Client: What surface of the target does this binder cover?

Consultant: A mostly helical patch of nonpolar and charged side chains on a STAS domain-containing protein from Alteromonadaceae. The structures and binding effects discussed here are all computed predictions, not measurements.

Client: The target sequence is: MSALRLESTATGEFCLCGDFTRDNLTQVEDSQAQFWQQDRLKLNLAEVSRADMAGLAWLIDLVSQARHKSVSLQLENVPETLLKLAKISDVQELLPLQ

The starting design, a helical minibinder of 85 residues, is: SNEEEEAEFYKLIAEAIYNVLKRFKELKKEGIDEEEREAYIELIAGLLKILRRLAKELSEGEGEKLMKKIAERLKEAFKEAEEEQ

Computed backbone of the complex, before any changes:
Amino acid sequence: MSALRLESTATGEFCLCGDFTRDNLTQVEDSQAQFWQQDRLKLNLAEVSRADMAGLAWLIDLVSQARHKSVSLQLENVPETLLKLAKISDVQELLPLQ
Amino acid sequence: SNEEEEAEFYKLIAEAIYNVLKRFKELKKEGIDEEEREAYIELIAGLLKILRRLAKELSEGEGEKLMKKIAERLKEAFKEAEEEQ
Repeated sequence: MSALRLESTATGEFCLCGDFTRDNLTQVEDSQAQFWQQDRLKLNLAEVSRADMAGLAWLIDLVSQARHKSVSLQLENVPETLLKLAKISDVQELLPLQ
Repeated sequence: SNEEEEAEFYKLIAEAIYNVLKRFKELKKEGIDEEEREAYIELIAGLLKILRRLAKELSEGEGEKLMKKIAERLKEAFKEAEEEQ
């Protein structure tokens, strides 16, 4: 059973679901290729249960890749745990939080 | 331009690494616990990995120039930490 999964909910829209933590990140790496097949990407985080600093770094890396590929990335329902991690690390400005 | 935007984001990542390292050093003075220490190291390592990839994607001279600036800042921060013992 995957502790972290990526589900397509519509064209260019995905849900990241489960434990968004270091040990689980490899479970969604193959799915990332789907992100880059459209001009706009929405990633819904409402179903993220837990998150850590590795998850935060993964998300910042996703922002970097989107910028490189000229894909407009939108994050939806960013969980409070990720917001707190970004605040205490002073990296909030790296995320597209609106 | 795409290269100009990537260079801008590269600078933001570099500034974030510096700020995270600075905060990490302050927390060490205040008595950071082991779980917090490992979390900050993991974040710094992740940001450095992103930075190295971005440097390879920039034009040849631009990425190297920025990496040299970051290395110098890190070296200075490390030197300051040693002197403040």

What does L43K do in the first trial?

Consultant: Binder Leu43, on helix 2, rests against target Met53, Leu56 and Ala57. The replacement is predicted to be severely damaging, and no reliable binding pose emerges. This nonpolar patch probably offers nothing to compensate for burying a charge.

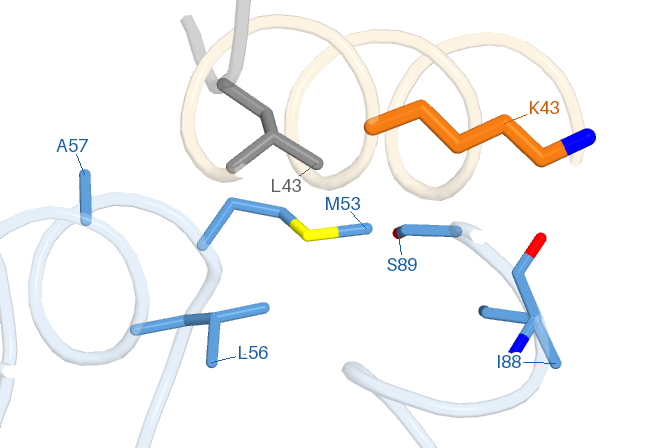
L43K overlaid on the earlier pose, with the old side chain gray, the new one orange, and target residues including Met53, Leu56 and Ala57 blue. In every panel, a dashed line is a polar contact in that particular model; only those that persist from model to model count as bonds in the text.

Client: Each trial starts from the incumbent, the best design so far. What about I50K?

Consultant: Binder Ile50, further along helix 2, touches target Ile60 and Asp61. The modelled interaction gets much weaker, leaving the binder's placement uncertain. Lysine could in principle pair with the aspartate, but may be too long for the space.

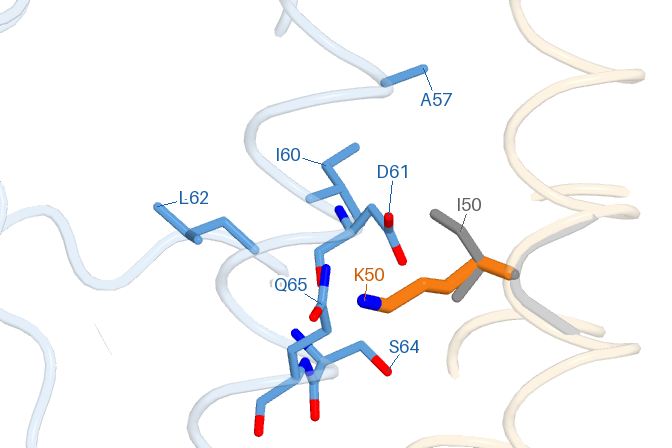
I50K overlaid on the earlier pose, near target Ile60 and Asp61.

Client: And E6D/F9L/G46L/E57D?

Consultant: Binder Glu6 and Glu57 both meet target His68, the former through a hydrogen bond. Binder Phe9 lies against target Val63, Ser64 and Arg67, while binder Gly46 grazes target Ala57. The set is predicted to be harmful and gives no dependable pose. Shrinking three contacting side chains or crowding the glycine site could be responsible.

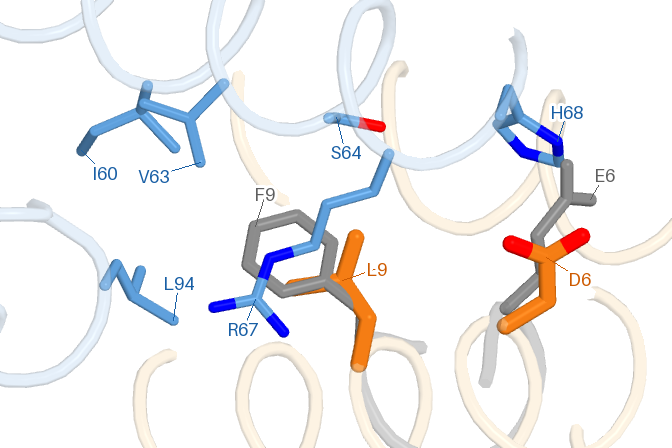
F9L and E6D near target Val63, Ser64, Arg67 and His68.

Client: What happens with N19S/E42D/L43N/E57M?

Consultant: Binder Asn19 brushes target Asp90, and binder Glu42 touches target Ala54 and forms a salt bridge with Arg22. Binder Leu43 covers the nonpolar patch, and Glu57 meets target His68. The combination is predicted to be very harmful, with no settled pose. A polar residue at 43 is again a suspect, though the four changes cannot be separated.

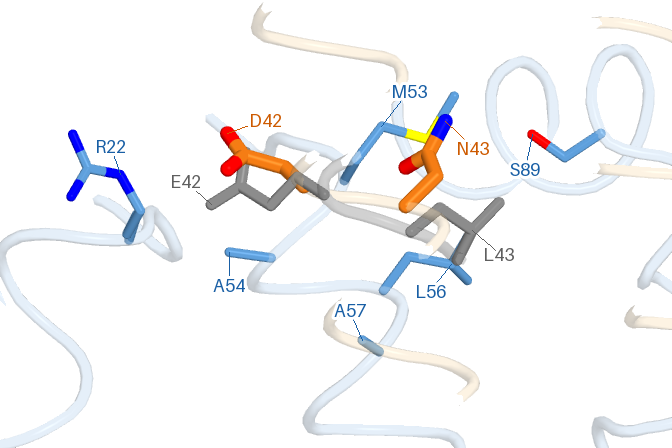
L43N and E42D overlaid on the earlier pose, near target Arg22, Met53 and Leu56.

Client: How does F9V fare alone?

Consultant: It replaces the helix 1 ring that covers target Val63, Ser64 and Arg67. The modelled interaction gets weaker, with no clear docking position. Valine is probably too small to span that surface. The starting design remains the incumbent.

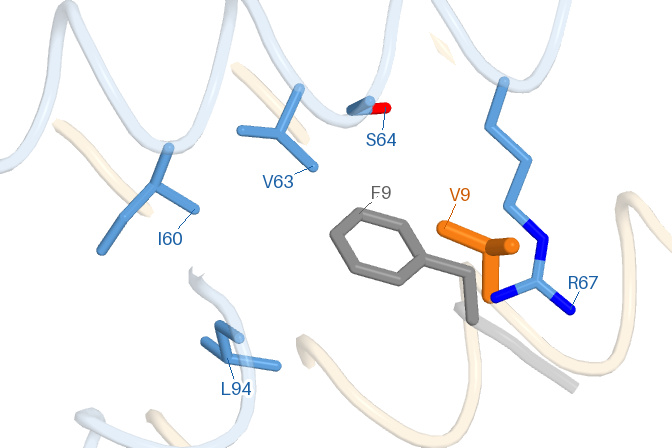
F9V near target Val63, Ser64 and Arg67.

Client: What about V20S?

Consultant: Binder Val20, on helix 1, sits against target Ser89. The replacement is predicted to be advantageous and enters the incumbent. The serine has no lasting contact with the target, but binder Leu12 now reaches target Leu94. A smaller side chain may let the helix settle differently.

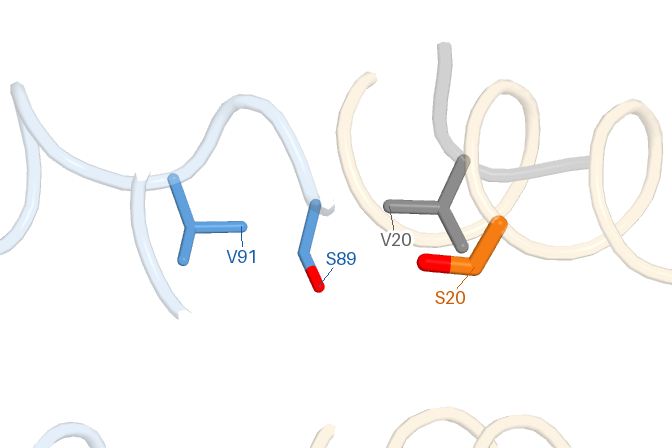
V20S near target Ser89 and Val91.

Client: And E5R/R23Y/K49A/L54Q?

Consultant: Binder Glu5 makes a backbone hydrogen bond to target Arg67, while binder Arg23 has no consistent partner in this incumbent. Binder Lys49 and Leu54 skim target Asp61 and Ser64, respectively. The modelled interaction gets far weaker, and the pose becomes unreliable. Putting arginine near target Arg67 and removing lysine near Asp61 may both worsen the charge match, but no single cause is isolated.

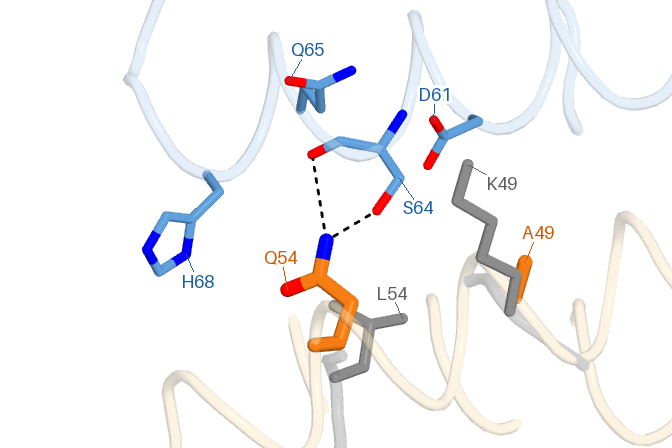
L54Q and K49A near target Asp61 and Ser64.

Client: What does R53F do?

Consultant: Binder Arg53, on helix 2, forms a salt bridge with target Asp61 and a hydrogen bond to Ser64. Phenylalanine is predicted to be highly damaging, with no trustworthy pose. Its ring can supply neither polar interaction, which likely explains the loss.

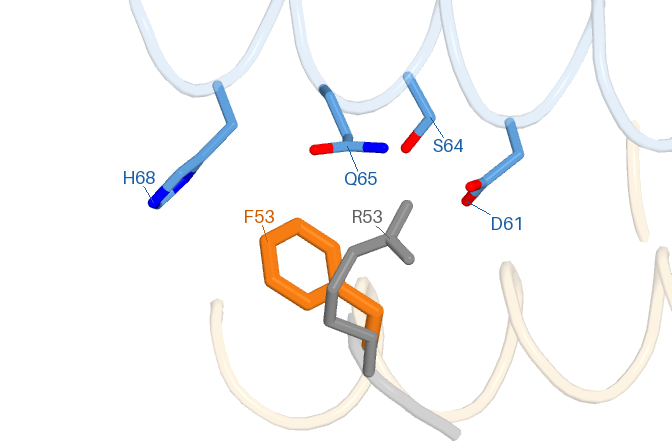
R53F near target Asp61, Ser64 and Gln65.

Client: How about A16I?

Consultant: Binder Ala16, on helix 1, only just reaches target Val91 and Leu94. With isoleucine, the modelled interaction gets much weaker and the binder has no definite placement. Although those neighbours are nonpolar, a bulky, branched side chain may not fit between them and the helix.

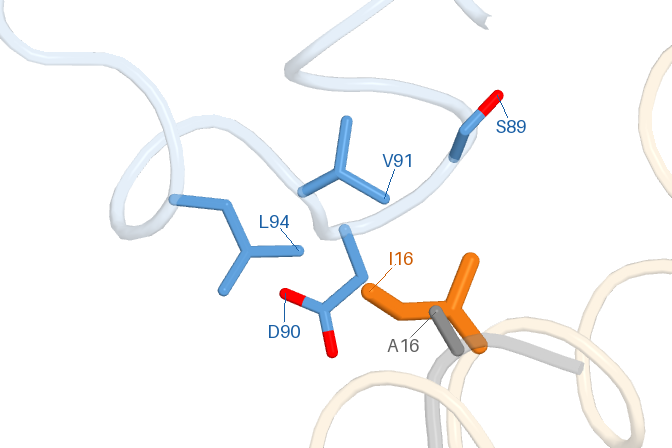
A16I near target Asp90, Val91 and Leu94.

Client: And E57P?

Consultant: Binder Glu57, late in helix 2, leans on target His68. Proline is predicted to be harmful there. It keeps no regular contact with the target and, lacking a backbone amide hydrogen, may also disturb the helix.

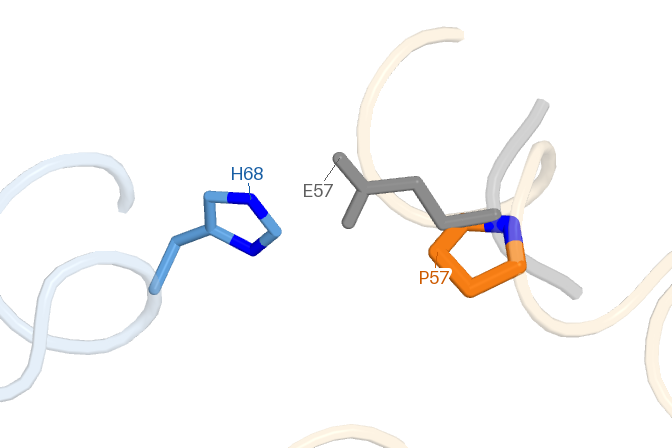
E57P near target His68.

Client: What comes of A39Q?

Consultant: Binder Ala39, early in helix 2, touches target Met53. The modelled interaction gets stronger, so the replacement is carried forward. Glutamine still lies against that methionine and adds a hydrogen bond to its backbone. That apparently outweighs losing the hydrogen bond from binder Arg53 to target Ser64.

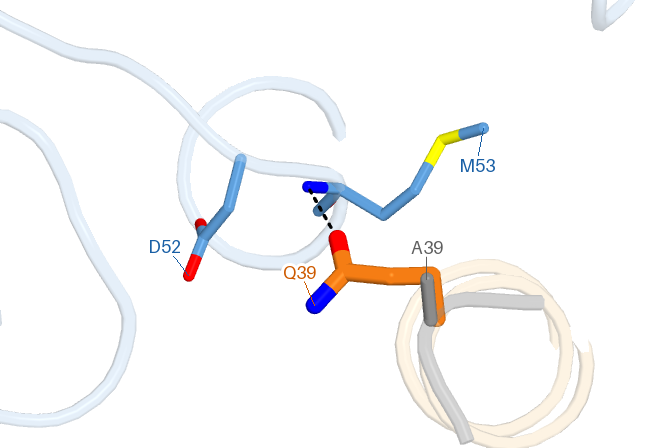
A39Q near target Asp52 and Met53.

Client: What about F9W?

Consultant: In the incumbent, binder Phe9 contacts target Val63, Ser64, Arg67 and Leu94. Tryptophan is predicted to be helpful and is kept. It preserves those contacts and adds a hydrogen bond to target Ser64. Taken with the valine and leucine trials, this suggests that the site prefers a broad aromatic ring, especially one with a hydrogen bond donor.

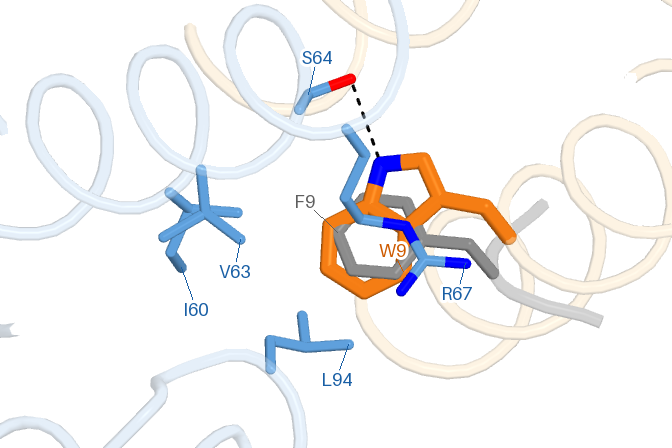
F9W near target Val63, Ser64, Arg67 and Leu94.

Client: How does A16K/E42D/E57Q fare?

Consultant: Binder Ala16 grazes target Val91 and Leu94, binder Glu42 meets target Arg22 and Ala54, and binder Glu57 touches target His68. The set is predicted to be advantageous, and all three join the incumbent.

Binder Lys16 forms salt bridges with target Asp90 and Glu93, hydrogen bonds to the Asp90 backbone, and lies along Val91 and Leu94. Binder Asp42 keeps the salt bridge to target Arg22, though close to the like charge of Asp52, and binder Gln57 still touches target His68. Binder Gln39 gains contact with target Asp52, while binder Leu43 loses target Leu56. Lysine plausibly helps because its slender chain reaches the acids where isoleucine may crowd, but it is not tried alone.

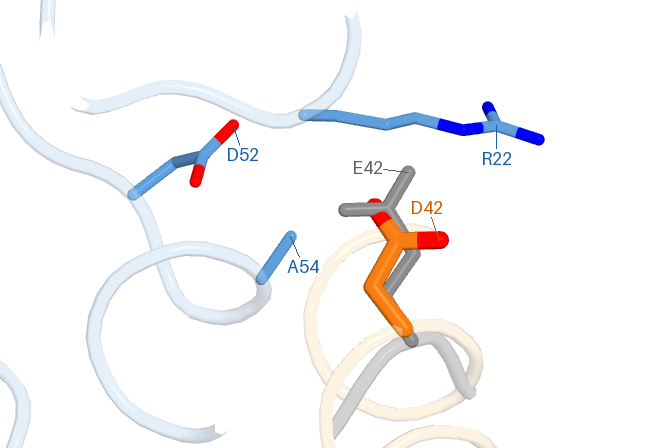
E42D near target Arg22, Asp52 and Ala54.

Client: And N2K?

Consultant: Binder Asn2, at the start of helix 1, has no persistent target contact. The replacement is predicted to be harmless but brings no clear gain, so the incumbent stands. Lysine touches target His68 and hydrogen bonds to Ser70 and to the backbones of Arg67 and His68. Such exposed bonds may be worth little more than bonds to water.

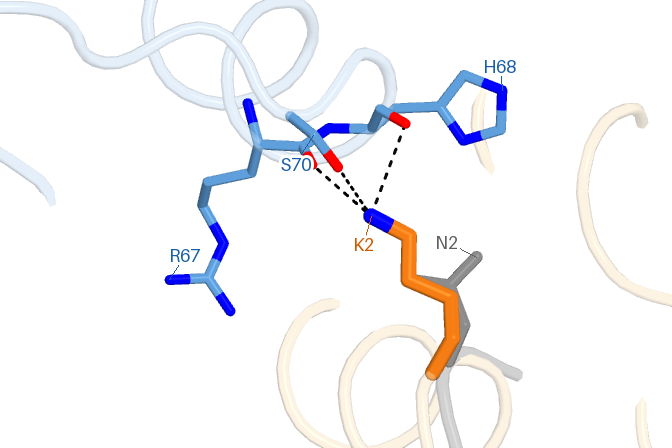
N2K near target Arg67, His68 and Ser70.

Client: What does K16L/N19R/Q39R/L43A do?

Consultant: Binder Lys16 pairs with target Asp90 and Glu93, and binder Asn19 brushes the same aspartate. Binder Gln39 contacts target Asp52 and Met53, while binder Leu43 covers target Met53 and Ala57. The modelled interaction gets far weaker, without a credible pose. Giving up the lysine's salt bridges and the leucine's bulk probably contributes, though the individual costs are unknown.

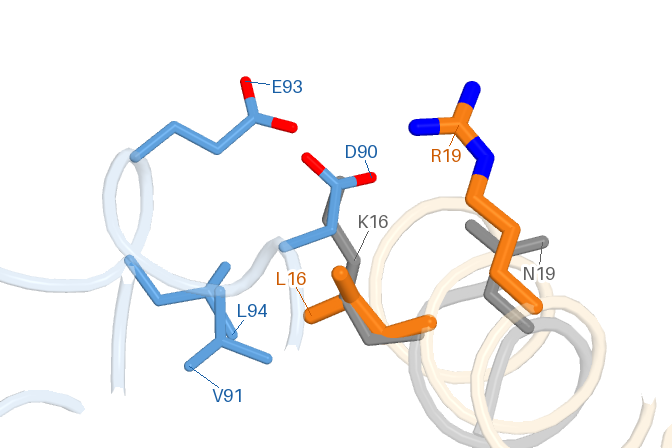
K16L and N19R overlaid on the earlier pose, near target Asp90 and Glu93.

Client: How about E5Q/I50H/L54N?

Consultant: Binder Ile50 rests on target Ile60 and Asp61, while binder Glu5 and Leu54 lightly touch target Arg67 and Ser64, respectively. Together the replacements are predicted to be severely damaging. Binder His50 hydrogen bonds to target Asp61 and Ser64 but no longer covers Ile60, and binder Arg53 loses contact with target Gln65. The ring may be too bulky, or removing Leu54 may loosen the binder's own packing; the contacts alone do not settle it.

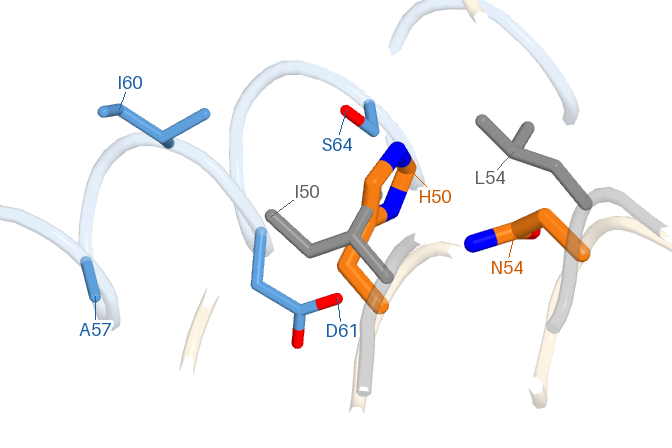
I50H and L54N near target Ile60, Asp61 and Ser64.

Client: And I13L/I50T/E64R/A81V?

Consultant: Binder Ile13 touches target Leu94, and binder Ile50 touches target Ile60 and Asp61. Binder Glu64 and Ala81, on helix 3, have no stable target contacts. The modelled interaction gets stronger, and all four are retained.

Binder Thr50 hydrogen bonds to target Asp61, and binder Leu43 regains target Leu56. Meanwhile binder Leu13 only grazes target Leu94, binder Lys16 loses target Val91, and binder Tyr40 loses target Ile88 and Ser89. Compact threonine may suit a space that lysine and histidine overfill, but the gain belongs to the whole set.

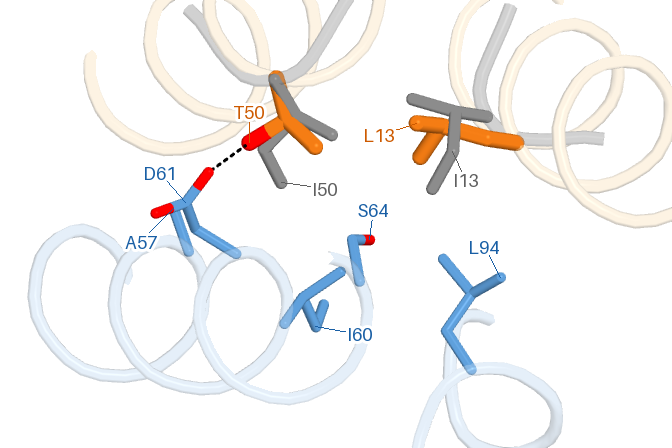
I50T and I13L near target Ile60, Asp61 and Leu94.

Client: What happens with R23K/E38Q/E76K?

Consultant: Binder Glu38 forms a salt bridge with target Arg22, whereas binder Arg23 and Glu76 have no regular target partners. The set is predicted to be tolerated, with essentially no change, and is not adopted. Binder Gln38 still touches target Arg22 without the salt bridge, which may be dispensable because binder Asp42 also pairs with that arginine.

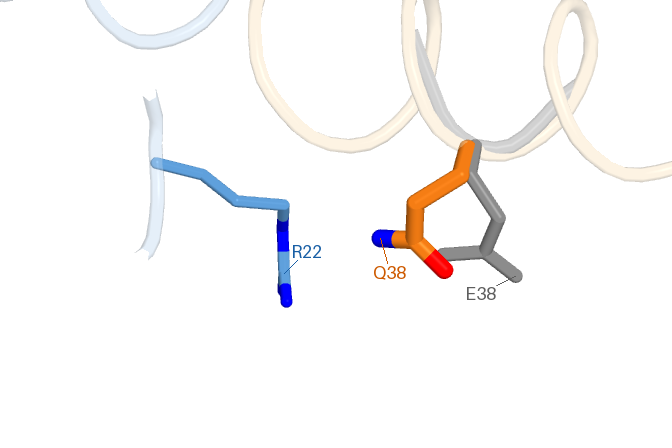
E38Q near target Arg22.

Client: And N19A?

Consultant: Binder Asn19, on helix 1, makes no sustained target contact in this incumbent. Alanine is predicted to be harmless, leaving the interaction about the same, so asparagine stays. Neither side chain engages the target, which likely explains the indifference.

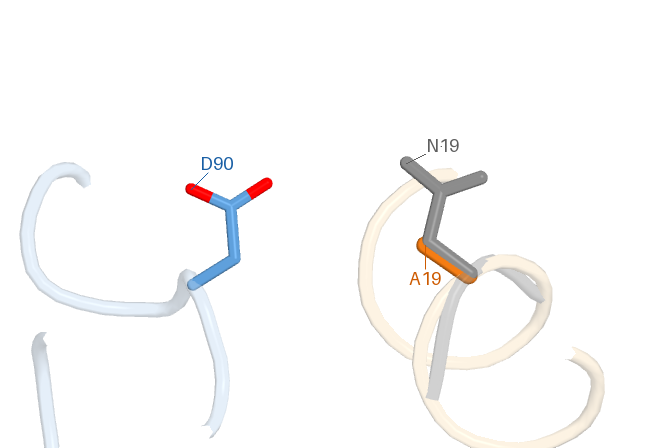
N19A near target Asp90.

Client: Which design is best overall?

Consultant: The one carrying F9W/I13L/A16K/V20S/A39Q/E42D/I50T/E57Q/E64R/A81V. Its modelled interaction is much stronger than that of the start, and its interface is predicted with confidence. Its sequence is: SNEEEEAEWYKLLAEKIYNSLKRFKELKKEGIDEEEREQYIDLIAGLLKTLRRLAKQLSEGEGRKLMKKIAERLKEAFKEVEEEQ

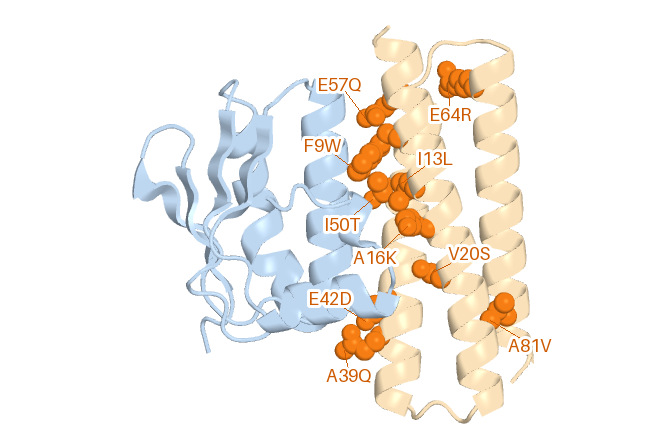
The final complex, with the target pale blue, the binder pale orange, and side chains that differ from the start as orange spheres.

Client: So what does this target want from a binder?

Consultant: The predictions favor two helices that combine nonpolar packing with well-matched polar partners. On binder helix 1, they favor a large aromatic at 9, best as tryptophan, against target Val63, Ser64, Arg67 and Leu94. Lysine at binder position 16 reaches target Asp90 and Glu93, and serine is preferred to valine at 20.

On helix 2, binder Leu43 and Leu47 cover target Met53, Leu56 and Ile60. Around them, the favored design has glutamine at 39 for the target Met53 backbone, an acid at 42 for target Arg22, and a compact residue at 50 plus arginine at 53 for target Asp61. Support for binder Lys16, Asp42 and Thr50 comes only from combined replacements.

The predictions argue against charge at binder position 43, a small side chain at 9, branched nonpolar residues at 16, long or bulky ones at 50, phenylalanine at 53 and proline at 57. Extra hydrogen bonds at the fringe, as from position 2, are expected to add little.